Side-chain recognition of a DUF1033 protein by a nanobody

The target was a DUF1033 domain-containing protein from Granulicatella balaenopterae, possibly a single domain of it. Its site combined a loop rich in aromatic and acidic residues with neighboring helices and strands.

Target sequence: MFQVKVMRGYSEPWWFFEDWQEDVINSQSYQGLATAKIAFNQLKEEYKVQFDHMKAKNNYCIAFWNDNDIEFCEECDDDVQIFTGILIVDQNNQLVIEKEVGEKSVKES

Starting nanobody (VHH) sequence: QVQLVESGGGLVQAGGSLRLSCAASGFTDYDYMMAWYRQAPGKEREWVAAIILEYGAKKYADSVKGRFTISRDNAKNTVYLQMNSLKPEDTAVYYCYVKKDEEYWGQGTQVTVSA

Residues are numbered sequentially along each chain, not by an antibody scheme. The structures and binding outcomes described here were all computed, with no affinity measurements behind them.

At the start, the binder's M33, A50 and I52 lay against the target loop's F17, with M33 and I52 also reaching target W15. Binder D31 formed salt bridges with target K55 and K57, and binder K59 with target D19 and D23. Each step edited the best design so far and was compared with it.

Step 1 made A50V and A57S in CDR2, and the design was more likely to bind, by the model. Valine kept the contact with target F17, which now also met binder A35, Y37 and W47 in place of I52 and K59. Serine added a hydrogen bond to the backbone of target Y10, while binder K59 lost its salt bridge to target D23. The larger valine may have reseated F17, though the step did not separate the edits. Both were carried forward.

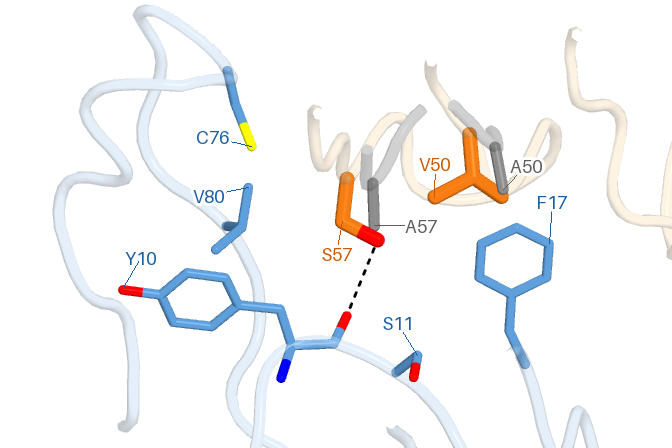
A57S and A50V near target Y10 and F17, with old side chains in gray, new ones in orange and target residues in blue. Each close-up shows one of several predicted models, with close polar atoms joined by dashes; a bond that most other predictions lack is treated as absent in the text.

Step 2, S57I with K59R, was computed to be strongly unfavorable. Isoleucine touched target Y10 and V80 but could not make serine's hydrogen bond. Arginine paired with target D19 and D23, where lysine had paired with D19 and E22. It also leaned on target F17, which lost binder A35 and Y37.

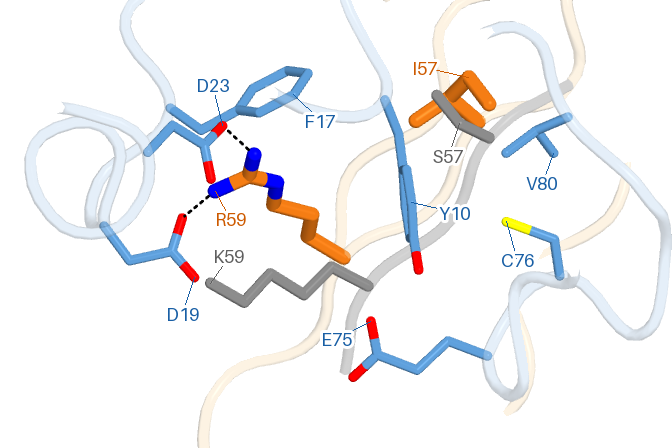
K59R and S57I with target Y10, F17, D19, D23 and V80.

In step 3, D31Y in CDR1 and Y55N in CDR2 made binding less likely, by the model. Tyrosine 31 gave up the salt bridges to the target's lysines for hydrogen bonds to target E12 and W14 and contact with W15. Asparagine bonded to the backbone of target Y10 but left E12 and F83. The new contacts apparently did not repay the old ones.

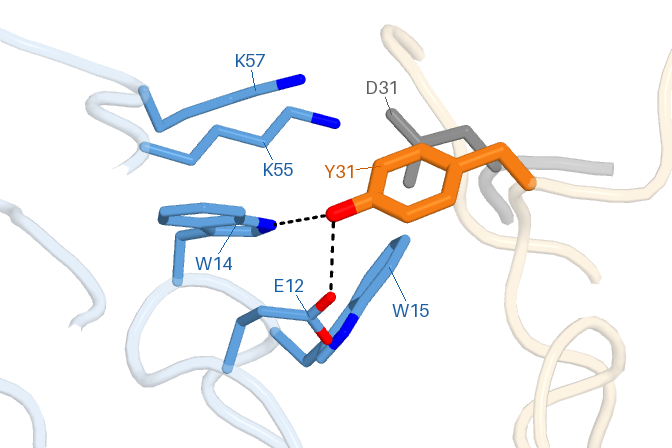
D31Y with target E12, W14, W15, K55 and K57.

Step 4 tested K99M alone in CDR3, an edit computed to be unfavorable. Methionine rested against target W15 but lacked the amino group with which lysine had bonded to its backbone. Binder K59 also lost its salt bridge to target E22. A hydrogen-bond donor seemed worth more here than nonpolar contact alone.

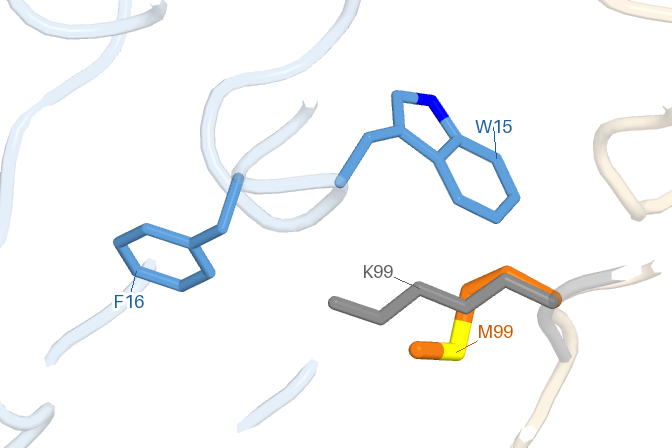
K99M beside target W15 and F16.

Step 5 combined K59Y with K99M and left the nanobody far less likely to bind, by the model. It could not be placed reliably on the target, so the new contacts were unknown. Since K99M alone had cost less, removing the charge that faced target D19 and E22 probably added to the damage.

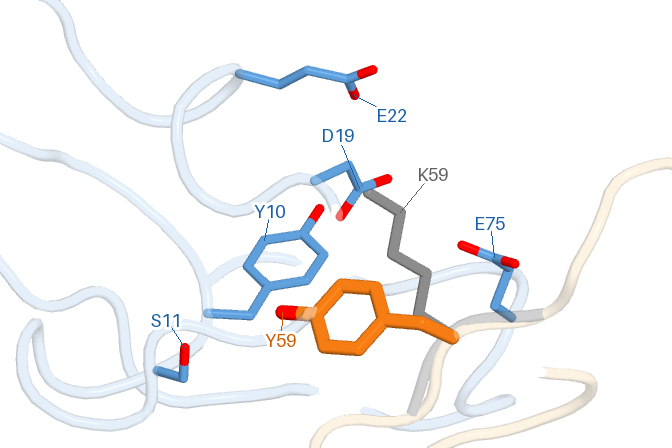
K59Y laid onto the earlier design's pose, with target D19 and E22.

K58N and K99H, in step 6, were computed to be highly unfavorable. Binder K58 in CDR2 had touched target C76, and K99 had bonded to the target backbone. Both replacements were shorter and largely uncharged, but without a dependable model of the complex neither could be singled out.

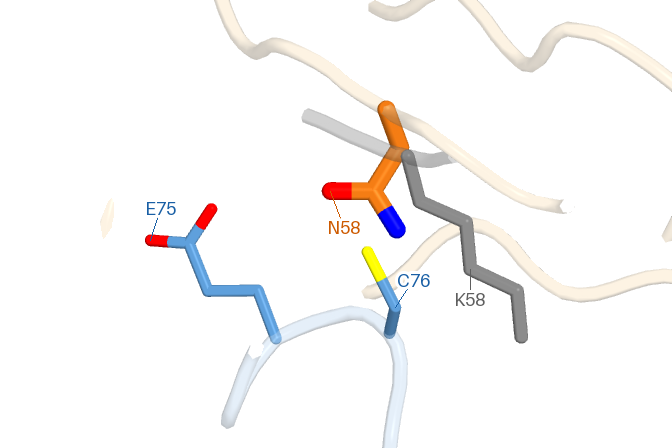
K58N near target E75 and C76.

Step 7 brought K58D and the CDR3 edit D101I, and by the model binding became much less likely. Again the binding geometry was uncertain. Binder D101 had made no lasting target contact, whereas aspartate at 58 would put a negative charge near target E75, a possible source of repulsion.

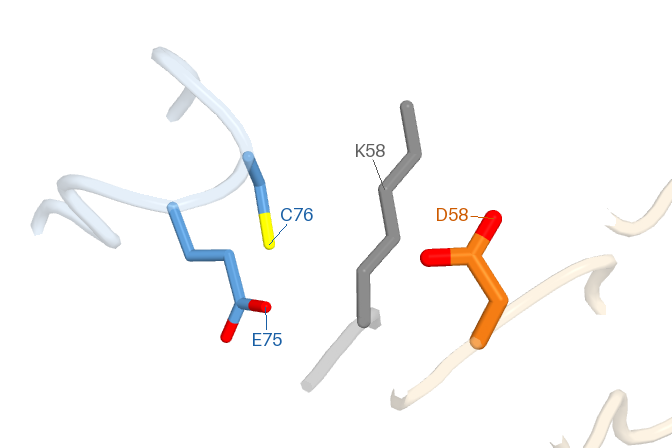
K58D near target E75 and C76.

The lone edit of step 8, Y55H, was computed to be favorable. Tyrosine had been lying against target E12 and F83, while histidine kept the F83 contact and formed a hydrogen bond to E12. Its smaller ring may have placed a donor better for that carboxylate. The edit joined the best design so far.

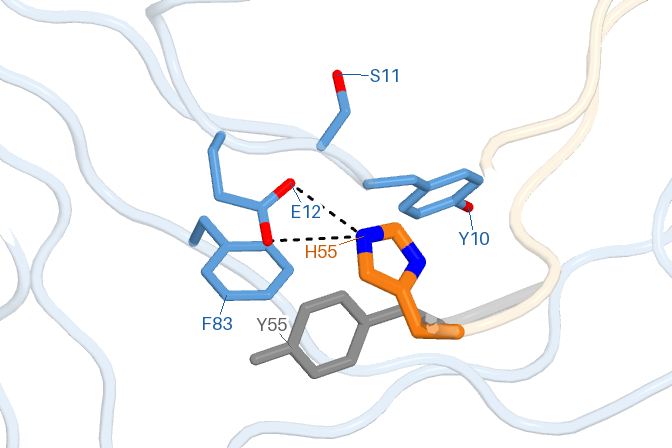
Y55H with target Y10, S11, E12 and F83.

With Y32F and S57G in step 9, the design was less likely to bind, by the model. CDR1 position 32 only grazed target W15 with either ring. Glycine lost the hydrogen bond and most of the contact with target Y10, and may have loosened CDR2. Binder E54 also came near the like-charged target E12.

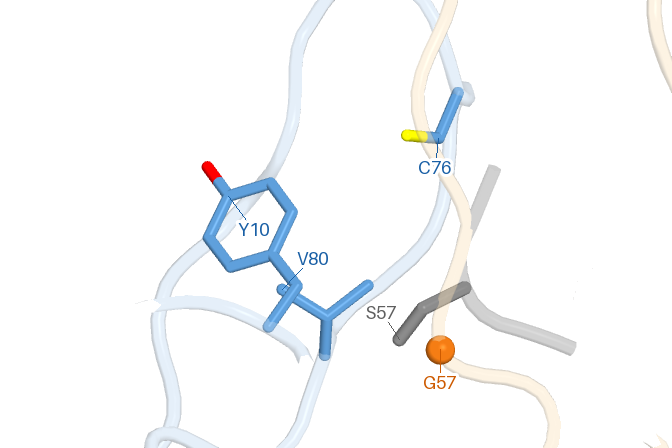
S57G with target Y10, C76 and V80.

Step 10 paired I52Q with K99R and was computed to be unfavorable. Arginine preserved the bond to the backbone of target W15. Glutamine still touched W15 but lost target S11, and binder D31 left target K57 and came close to the acidic E12. A polar amide may have suited the tryptophan less than isoleucine did, although arginine's bulk could also have mattered.

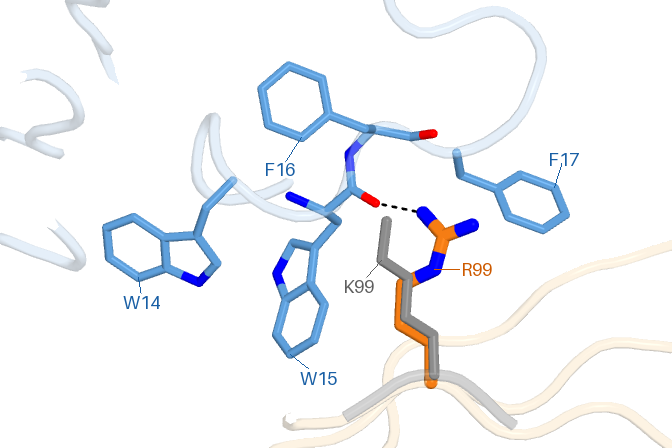
K99R with target W14, W15, F16 and F17.

In step 11, M34V and V50A lowered the likelihood of binding, by the model. CDR1 position 34 had no steady partner on the target before or after. With alanine at 50, target F17 left binder A35 and Y37 and returned to I52 and K59, much as at the start. This suggested that valine helped seat the ring.

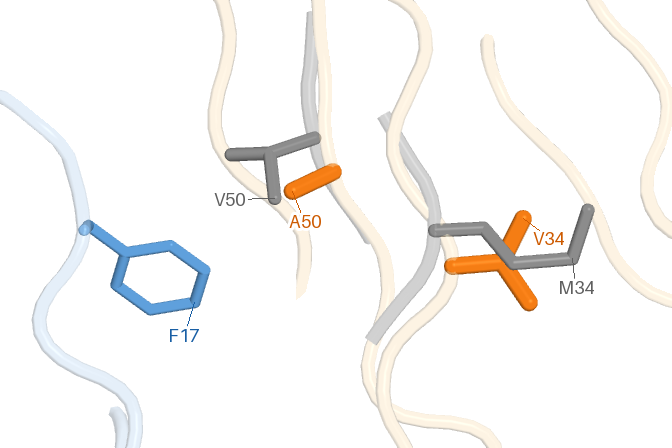
V50A and M34V with target F17.

Step 12, Y32R alone, was computed to be about neutral. Arginine merely brushed target W15, as tyrosine had, which fitted a position at the rim of the interface. The edit was not kept.

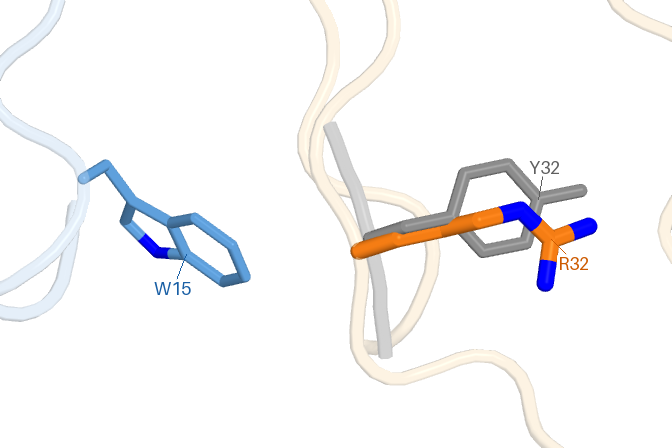
Y32R near target W15.

After D31E and M33R in step 13, the nanobody was far less likely to bind, by the model. No reliable arrangement of the complex emerged. Glutamate kept the charge that had paired with target K57, whereas arginine put a charge where methionine had covered target W15 and F17. The cost of burying that charge was a plausible but untested explanation.

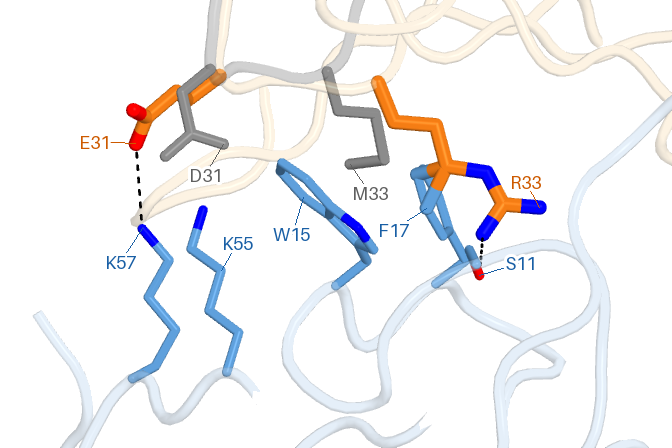
M33R and D31E with target W15, F17, K55 and K57.

Step 14 introduced Y32K and S57R, a pair computed to be unfavorable. Lysine stayed at the fringe of target W15. Arginine reached target Y10 and V80 without the backbone hydrogen bond, and target F17 lost binder A35 and Y37. As with isoleucine, bulk at 57 may have shifted the target loop.

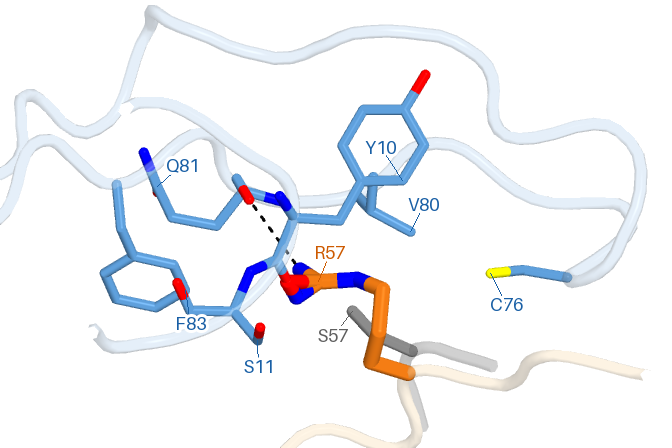
S57R with target Y10, S11 and V80.

V50A with S57G, in step 15, made binding much less likely, by the model. Target F17 lost binder A35, Y37 and W47, and glycine scarcely reached target Y10. Trimming both side chains probably weakened the hold on the loop at two points.

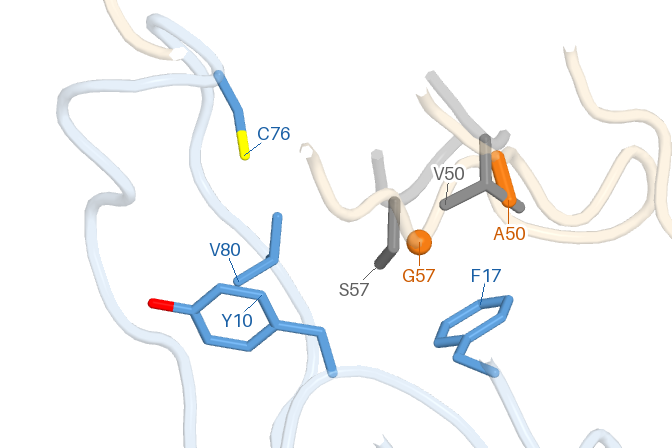
S57G and V50A with target Y10 and F17.

Step 16 restored two starting residues, H55Y and S57A, and was computed to be unfavorable. Tyrosine touched target E12 and F83 without histidine's hydrogen bond, consistent with step 8. Alanine stayed against target Y10 but made no bond to its backbone.

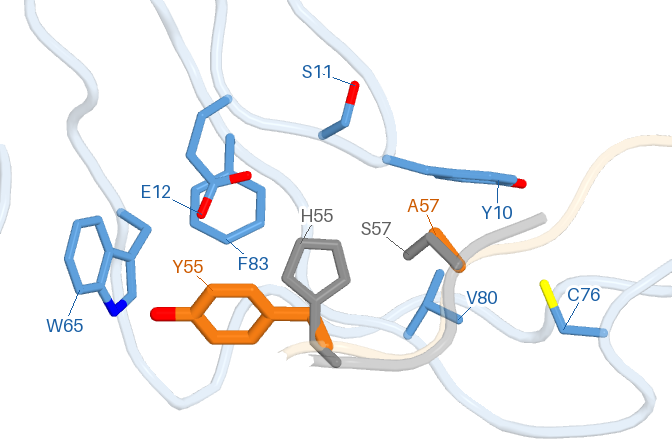
H55Y and S57A with target Y10, E12 and F83.

By the model, S57L and K99Y in step 17 left the design far less likely to bind. Leucine lay against target Y10 and S11, and tyrosine against W15, but both hydrogen bonds to the target backbone were gone. Binder A35 and Y37 lost target F17, and Y37 also lost its hydrogen bond to target E18. Bulkier side chains seemed to have unsettled the fit.

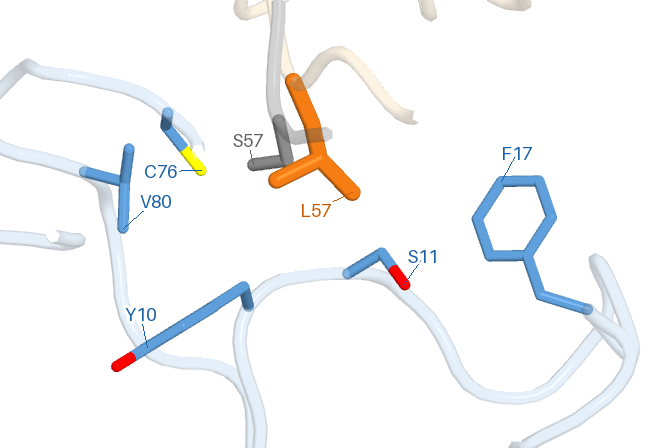
S57L with target Y10, S11 and F17.

Step 18 isolated S57A, which left the likelihood of binding about unchanged, by the model. Alanine kept the contact with target Y10 without the hydrogen bond, so small size seemed to matter more than the hydroxyl. This pointed to A50V as the main gain in step 1 and H55Y as the main loss in step 16. Serine was retained.

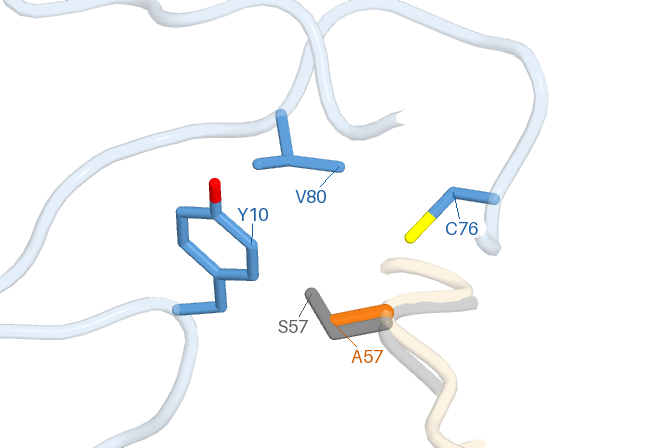
S57A with target Y10, C76 and V80.

In step 19, the CDR2 edits L53V and E54S were computed to be favorable, and both were kept. Neither position held a steady target contact before or after, though binder K99 gained contact with target W15. The contacts did not readily explain the result. Removing a negative charge near an acidic surface may have helped, as may a change in loop shape.

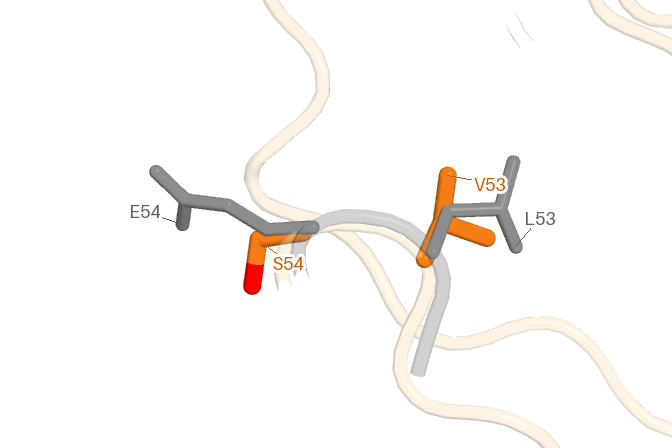
E54S and L53V, with no target residue close enough to be drawn.

The best design overall came from step 19 and carried A50V, L53V, E54S, Y55H and A57S. By the model, it was far more likely to bind than the starting nanobody, and its interface was predicted with confidence.

Final sequence: QVQLVESGGGLVQAGGSLRLSCAASGFTDYDYMMAWYRQAPGKEREWVAVIIVSHGSKKYADSVKGRFTISRDNAKNTVYLQMNSLKPEDTAVYYCYVKKDEEYWGQGTQVTVSA

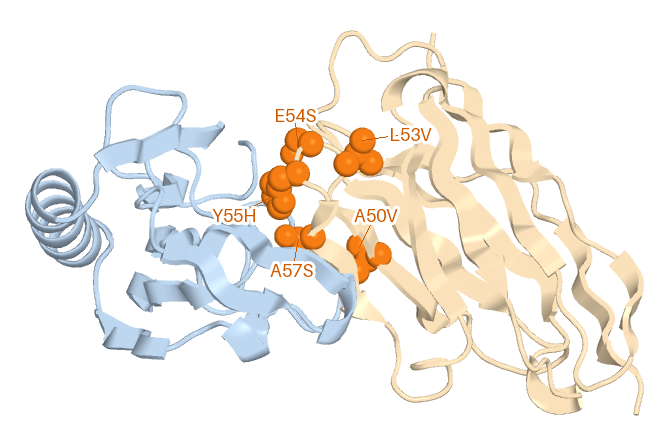
The whole final complex, with the target in pale blue, the binder in pale orange and the side chains that differ from the start as orange spheres.

For this target, the predictions favored a nonpolar seat for its F17, built from binder M33, A35, Y37, W47 and V50, with M33 and I52 against its W15. They favored histidine at binder position 55, bonding to target E12 while touching F83, and serine or alanine at 57 against target Y10. Around this core, the preferred designs kept binder D31 facing target K55 and K57, K58 beside target E75 and C76, K59 facing target D19 and E22, and K99 bonded to the backbone of target W15. Binder position 32 tolerated arginine, and V53 with S54 was favored as a pair. Methionine at 99 was disfavored on its own. The other things to avoid rested on combined edits and were less certain: glycine or bulk at 57, alanine at 50, charged or polar residues at 33 and 52, and replacement of the lysines at 58 and 59.